# A nanobody against a helical face of a DUF488 protein

The binder covers a mostly helical surface of a DUF488 family protein from the Terrabacteria group, where nonpolar side chains lie among charged and polar ones. All structures and outcomes described here are computed predictions that have not been checked by experiment.

Target sequence: MPNRPFVPSARRKRAYRGTRARIADNIRLKRIYDPPSEDDGYRVLSTRYWPRGVPKSAVDDYTTKTAPSRALLREFKHEGLAWEDYVPLYLDEMQSEEAKSAIKRLAERAKSGSMTLMCICEDARRCHRSLLKNLIIEAAR

Starting nanobody: EVQLVESGGGLVQAGESLRLSCAASGSDSIIILMGWYRQPPGKQREGVAAILSDGEELYAESVKGRFAISKANAKNTVYLQMNSLRPEDTAVYYCKVYAGFKSYWGQGTQVTVSS

Predicted structure:
Amino acid sequence: MPNRPFVPSARRKRAYRGTRARIADNIRLKRIYDPPSEDDGYRVLSTRYWPRGVPKSAVDDYTTKTAPSRALLREFKHEGLAWEDYVPLYLDEMQSEEAKSAIKRLAERAKSGSMTLMCICEDARRCHRSLLKNLIIEAAR
Amino acid sequence: EVQLVESGGGLVQAGESLRLSCAASGSDSIIILMGWYRQPPGKQREGVAAILSDGEELYAESVKGRFAISKANAKNTVYLQMNSLRPEDTAVYYCKVYAGFKSYWGQGTQVTVSS
């Protein structure tokens, strides 16, 4: 008797394996005050407050929903909250449905081209932008 | 769903060392942060150490210089090397993992440091 097991499609496997790496390559981190570049693609400002001296035309998208809350930002910037304590608190805030919805929207844009996440902070490694990048990559799957 | 398996706890004398491990499995989600919390007897849970996906290590002030966190990237496993243990380090130690849009807790492992 012939045995005909289901034969999975190798094509789907390859496409899924590549998606995360391509999305990561699409996402850059910059300061809003750095000069714009053609390589920036979709320019997203993620801050609690609109920064001084920045015209609306400087960005393609602005959202407070992926920025730290007012309270968390105050604690970090003004009340001595250490980065070590800030990180898990920011990640907890990004578990809300409002934040997840905003992150999914940004993920769809990142699938179609380059995106630059922007904030006012000098050091992207000590900023919510670096954490947000990983959340966008996750949502893009 | 992410499943966490913790190990490495036990009873030791003050000044000795222990190494905790926590292996995360069951998800393709990006693991953004892996770390350890502890709950001393009769006290609230507190952060101990964590490591970000880019390798940055985070420590509570009370453990800096004594504890070292590390991870094996290919195995989604985080380790906590605990040196120069003190009786006040006695606690249930919990692994916590931020994967995707969720956080997950381990079941906890007891560490007891006798004088």

Residues are numbered sequentially along each chain, without an antibody numbering scheme. Every substitution is in the binder and is made on the running best, initially the starting nanobody.

## The CDR loops around target Leu91

Trial 1 is Y98W+S103V in CDR3, where Tyr98 rests on target Leu91 and Ser103 grazes target Gln95. The variant scores below the running best. Trp98 reaches target Pro88 and Leu91 and hydrogen-bonds to Asp92, Val103 meets Gln95, and binder Lys64 gains a salt bridge to target Glu84. These added contacts do not explain the drop.

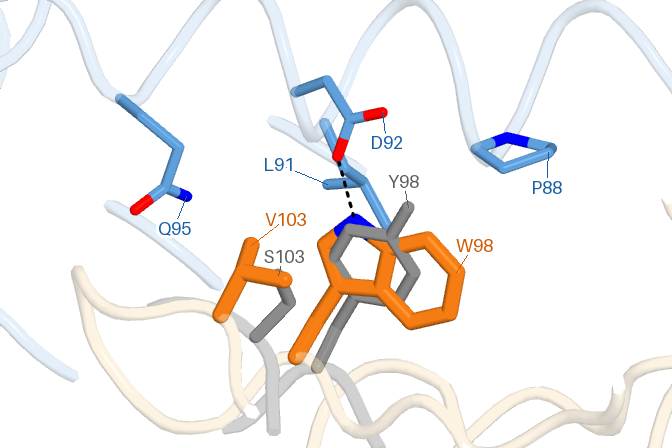
Y98W+S103V beside target Pro88, Leu91, Asp92 and Gln95, with old side chains gray, new ones orange and target residues blue. Throughout, dashed lines are the polar contacts of just the one model drawn; a bond that most other predictions lack is treated as absent in the text.

Trial 2, L33A+S53R, replaces a CDR1 leucine lying against target Leu91 and a CDR2 serine hydrogen-bonded to target Asn134. A much weaker binder is expected. Arg53 keeps the bond, but Ala33 hardly reaches Leu91, so lost nonpolar contact is a plausible cause, though the bulky arginine may contribute.

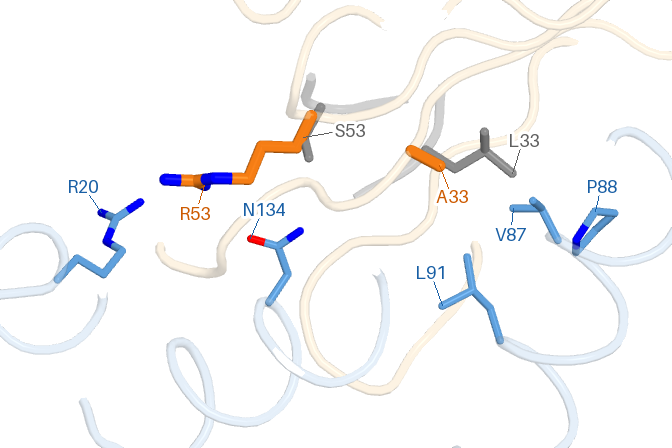
L33A+S53R with target Arg20, Val87, Pro88, Leu91 and Asn134.

In trial 3, L33F+S103I enlarges the same leucine over target Leu91 and the serine near target Gln95. It scores far below the running best. No reliable placement on the target emerges, leaving the cause unclear.

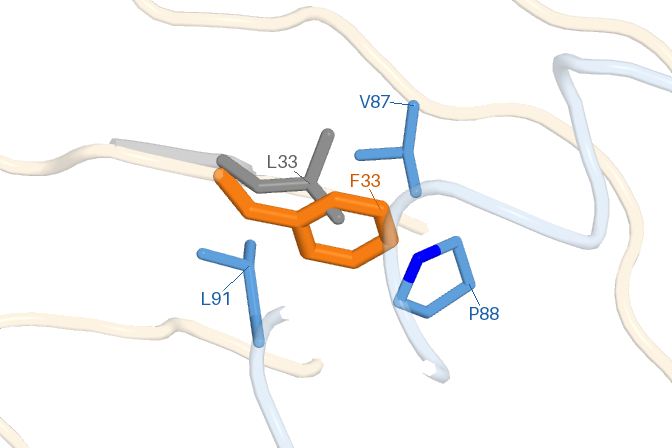
L33F overlaid on the earlier pose, near target Val87, Pro88 and Leu91.

Trial 4 combines S29K+L52W+Y59N. Binder Ser29 hydrogen-bonds to target Glu138, while Leu52 brushes target Val87 and Leu131, and Tyr59 brushes Glu84. The variant is expected to bind much more weakly, and its position is uncertain. Lysine may not reproduce the short serine's bond, or tryptophan may be too large.

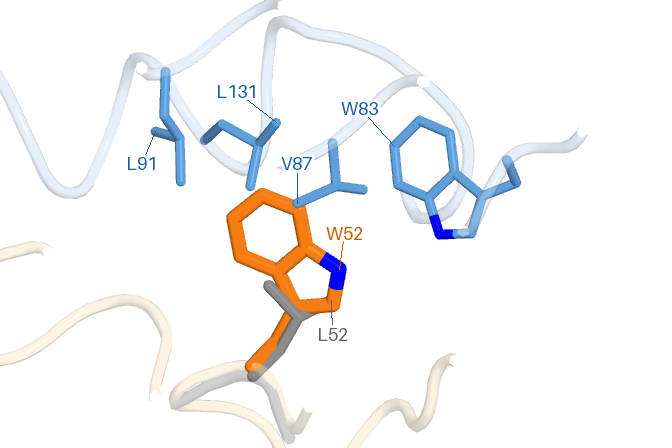
L52W overlaid on the earlier pose, near target Trp83, Val87, Leu91 and Leu131.

Trial 5, L33I+L58R+Y98W, alters two binder contacts with target Leu91, plus Leu58, which lies on target Glu84 and Val87. The result scores far below the running best and has no dependable pose. Trp98 also appears in the milder loss of trial 1, which casts suspicion on the branching of Ile33 or the charge of Arg58 beside a nonpolar valine.

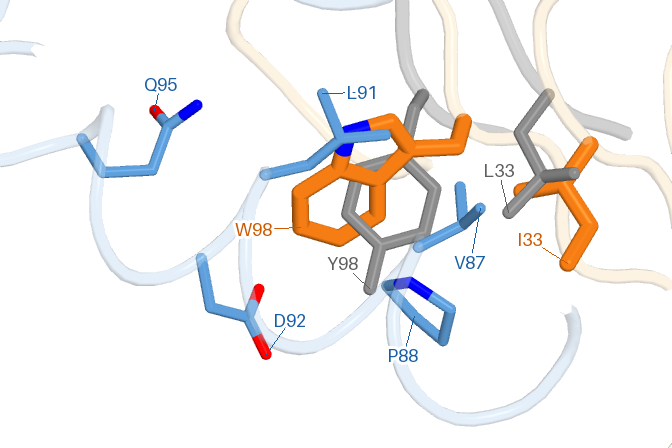
L33I+Y98W with target Val87, Pro88, Leu91, Asp92 and Gln95.

## CDR1 and CDR3 along target Asn134 to Ala139

Trial 6 makes I30S+I32N+L33V in CDR1. Ile30 sits against target Arg20, Ile137 and Glu138, with a backbone hydrogen bond to Glu138. Ile32 touches target Leu91 and Asn134, and Leu33 touches Leu91. This design is expected to be a far weaker binder. It docks differently: Ser30 has no stable partner, Asn32 skims target Leu89 and Asp92, and Val33 meets Pro88 and Asp92. The original orientation probably depends on this stretch's nonpolar bulk.

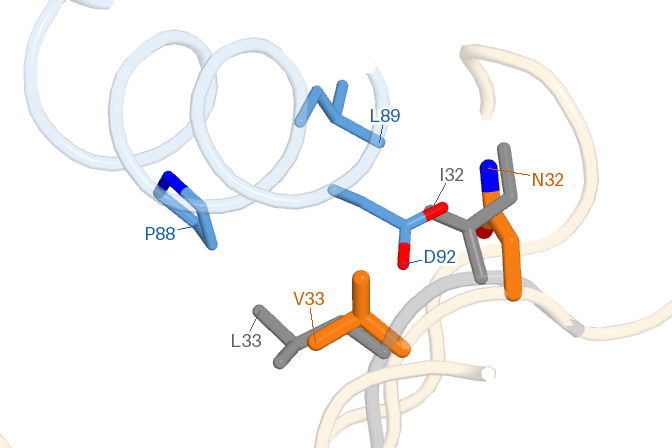
I32N+L33V near target Pro88, Leu89 and Asp92, with the old binder overlaid on the new pose.

Trial 7, Y98R+F101Y, changes the tyrosine on target Leu91 and the phenylalanine nestled among target Lys100, Ile103, Leu135 and Ala139. The pair scores far below the running best, with no trustworthy pose. Both substitutions bring more polar groups to largely nonpolar sites, where shedding water may be costly.

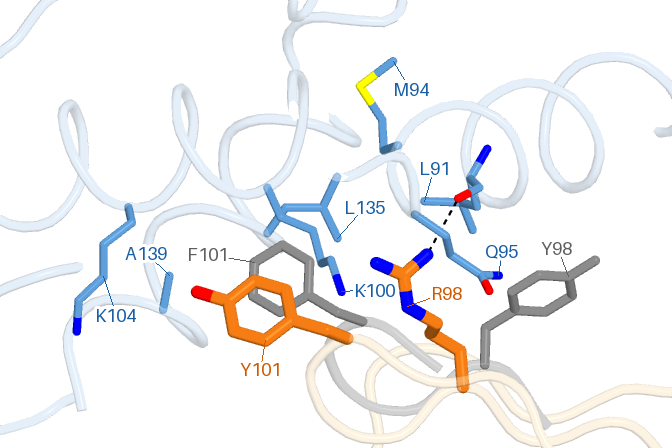
Y98R+F101Y with target Leu91, Met94, Lys100, Leu135 and Ala139.

In trial 8, S29A+Y98D+G100Y replaces the serine bonded to target Glu138, the tyrosine on target Leu91 and a glycine just touching Glu138. Binding is expected to be much weaker, and the complex cannot be modelled with confidence. A missing hydroxyl, a charge beside leucine or reduced loop flexibility could each be responsible.

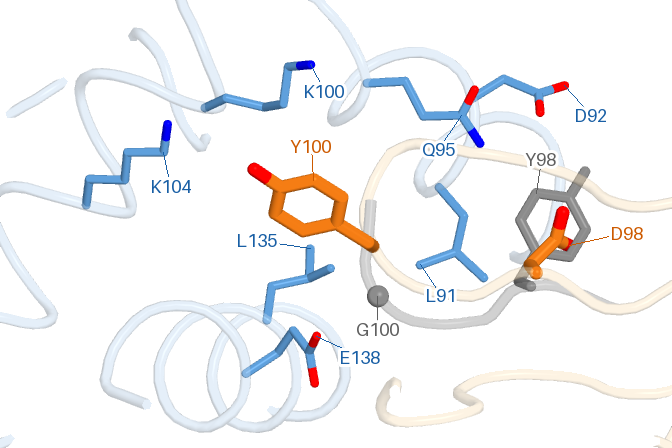
Y98D+G100Y overlaid on the earlier pose, near target Leu91, Asp92, Leu135 and Glu138.

Trial 9, I30H+I32Y, puts rings in place of the isoleucine on target Arg20, Ile137 and Glu138 and the one on Leu91 and Asn134. It scores far below the running best. His30 hydrogen-bonds to target Glu138 and touches Arg141, but leaves Arg20 and Ile137. Tyr32 keeps its neighbors and adds target Leu135 and a bond to the Leu131 backbone. The new bonds may not repay the cost of burying polar rings.

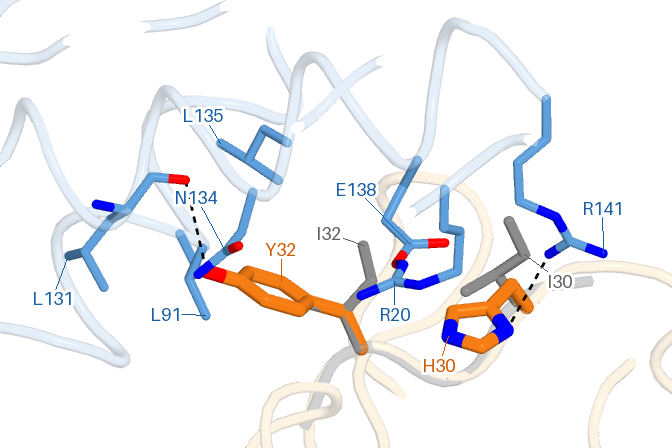
I30H+I32Y near target Leu91, Leu131, Glu138 and Arg141, with the old binder overlaid on the new pose.

Trial 10 is I32Y+F101I, at the binder's contact with target Leu91 and Asn134 and its contact with Lys100, Ile103, Leu135 and Ala139. The expected result is a far weaker binder, and no clear pose emerges. Isoleucine may fill the phenylalanine's site poorly, but Tyr32, shared with trial 9, is also suspect.

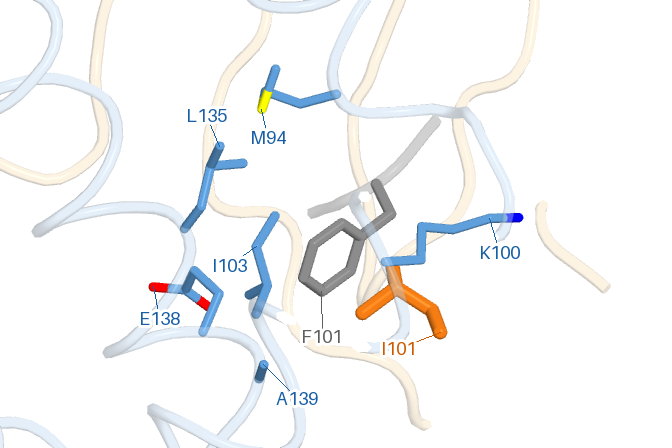
F101I among target Met94, Lys100, Ile103, Leu135 and Ala139.

Trial 11, Y98S+G100P, exchanges the ring on target Leu91 and the glycine beside target Glu138. This variant scores far below the running best and cannot be placed reliably. Serine probably covers too little of the leucine, while proline may distort CDR3.

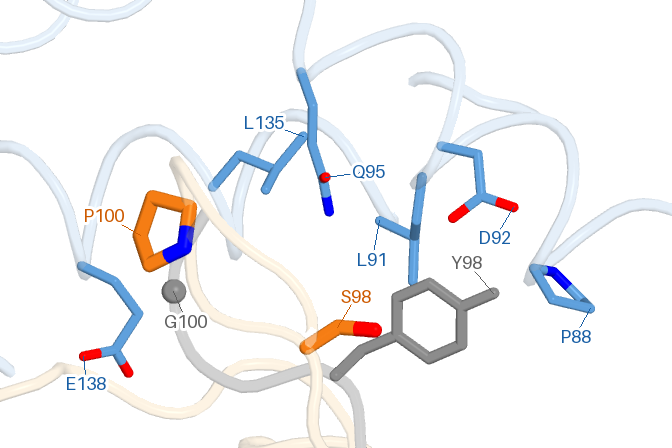
Y98S+G100P with target Pro88, Leu91, Leu135 and Glu138.

Trial 12 makes I30Y+F101L+S103I. The old residues respectively touch target Arg20, Ile137 and Glu138, occupy the site around target Leu135, and graze target Gln95. Much weaker binding is expected. Tyr30 loses target Ile137, and Leu101 loses target Ile103 and Ala139. Binder Ile103 and Gly100 gain backbone hydrogen bonds to target Gln95 and Glu138, which apparently cannot offset the lost nonpolar contacts.

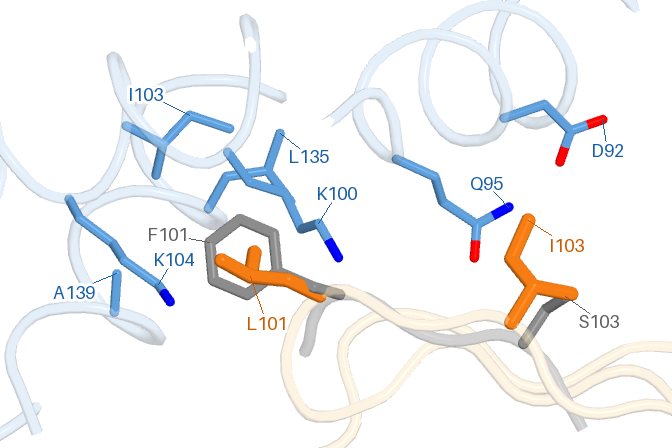
F101L+S103I with target Gln95, Lys100, Ile103, Leu135 and Ala139.

## Between target Trp83 and Arg141

Trial 13, I30P+Y59E, replaces the isoleucine on target Arg20, Ile137 and Glu138 and the tyrosine brushing target Glu84. It scores above the running best, and both substitutions are carried forward. Pro30 lies against target Glu138 and Arg141, while Glu59 only skims Glu84. Hydrogen bonds involving backbone atoms appear between binder Tyr37, Gly47 and Ser53 and target Glu84, Asp85 and Arg20, respectively. The benefit may come from a subtly different seating, and neither substitution can be credited alone.

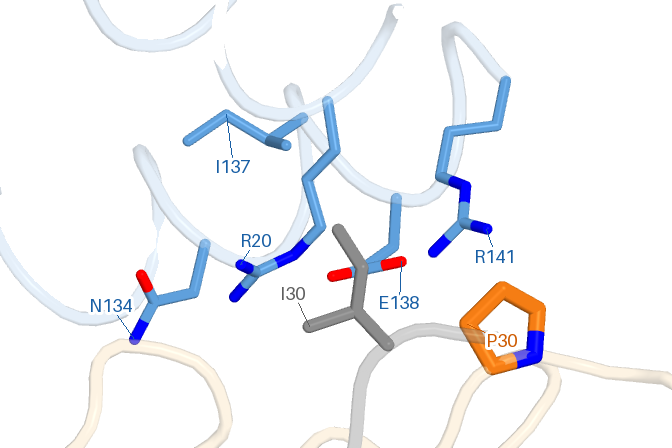
I30P with target Arg20, Ile137, Glu138 and Arg141.

Trial 14 adds I32L+E57T+A99Q. Binder Ile32 now touches target Leu91, Leu135 and Glu138, while Glu57 and Ala99 have no consistent target partner. The variant scores far below the running best and is dropped. Leu32 trades target Glu138 for Asn134, and Gln99 grazes Glu138. Although binder Tyr98 gains a bond to target Asp92, the hydrogen bonds acquired in trial 13 vanish, suggesting that the seating is disturbed.

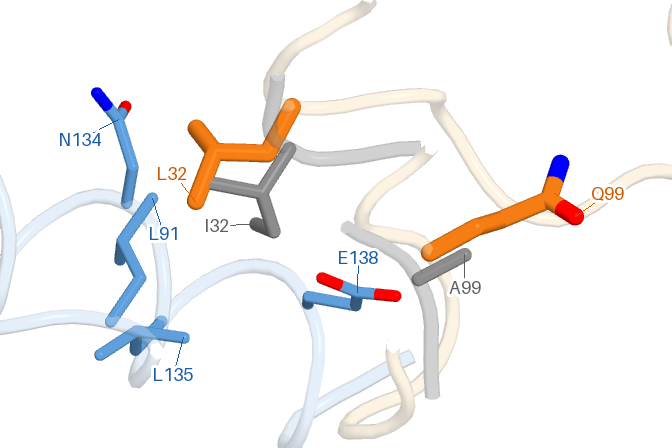
I32L+A99Q with target Leu91, Asn134, Leu135 and Glu138.

Trial 15 is E56Q+Y98F. Binder Glu56 hydrogen-bonds to target Trp83, and Tyr98 rests on target Leu91 and Gln95 while bonding to the Leu91 backbone. The variant is expected to be a stronger binder and becomes the running best. Gln56 keeps its bond and adds one to the backbone of target Arg125, and Phe98 retains the ring contacts. Binder Leu52 and Phe101 gain contact with target Leu131 and Ala139, though Ser53 releases Arg20. The charge at 56 and the hydroxyl at 98 seem dispensable, at least together.

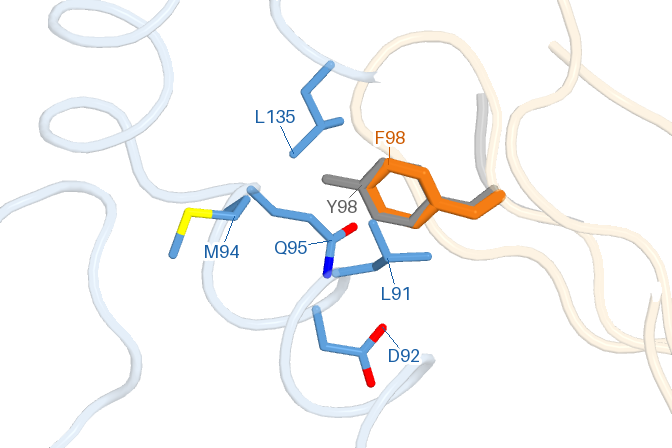
Y98F with target Leu91, Asp92, Met94, Gln95 and Leu135.

Trial 16, P30I+L33Y+K102L, changes the proline on target Glu138 and Arg141, the leucine on target Leu91 and a lysine at the edge of target Gln95. It scores above the running best, and all three substitutions are kept. Ile30 regains target Ile137 and its backbone bond to Glu138, Tyr33 covers target Val87 and Pro88, and Leu102 remains marginal. Binder Asp28, Ser29 and Ser53 gain bonds to target Arg20, Glu138 and Asn134, while binder Asp54 loses its bond to Asn134. A better overall fit of CDR1 is a plausible reason. Given trial 3, a ring at 33 may need the hydroxyl or these surrounding substitutions.

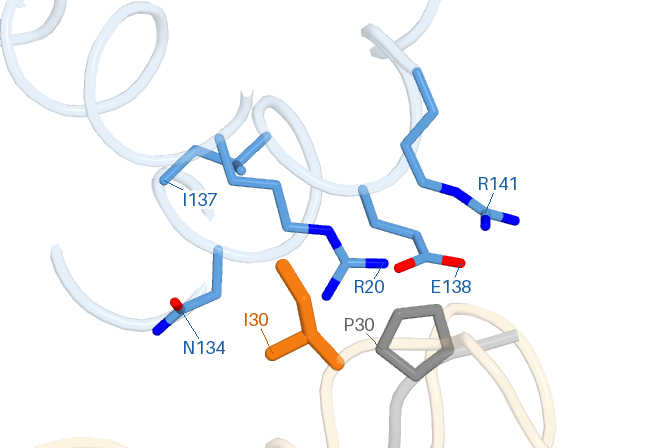
P30I with target Arg20, Asn134, Ile137, Glu138 and Arg141.

## The whole interface

The best design comes from trial 16 and scores far above the start. With position 30 back to isoleucine, its net change is L33Y+E56Q+Y59E+Y98F+K102L.

Final nanobody: EVQLVESGGGLVQAGESLRLSCAASGSDSIIIYMGWYRQPPGKQREGVAAILSDGQELEAESVKGRFAISKANAKNTVYLQMNSLRPEDTAVYYCKVFAGFLSYWGQGTQVTVSS

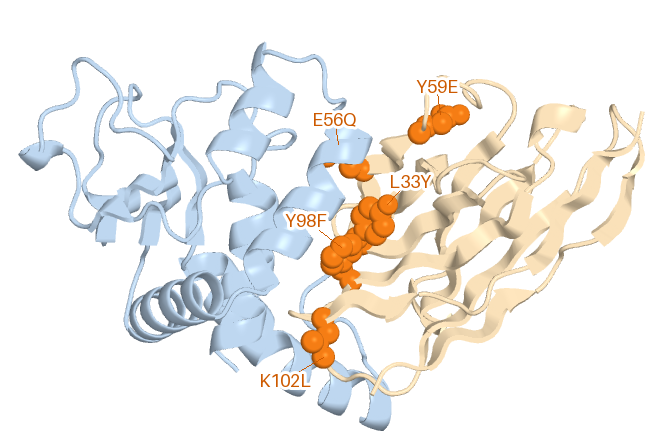
The final complex, with the target pale blue, the binder pale orange and side chains that differ from the start as orange spheres.

The predictions favor nonpolar cover over target Val87, Pro88, Leu91 and Leu135. The binder supplies it with aliphatic Ile32 and Leu58 and aromatic Tyr33, Phe98 and Phe101, the last reaching target Ile103 and Ala139. At binder position 30, isoleucine and proline each appear in an improved design, whereas serine, histidine and tyrosine appear only in losses.

Around this core, the favored design places polar groups: binder Ser29 at target Glu138, Ser53 at Asn134, Asp54 in a salt bridge with Arg125, and Gln56 at Trp83 and the Arg125 backbone.

The predictions disfavor charged or small side chains at binder position 98, smaller ones at 33, and the replacements tried for Ile32, Gly100 and Phe101, although all were tested only in combination. Extra hydrogen bonds alone are a poor guide, since several variants gain them and still score below the running best.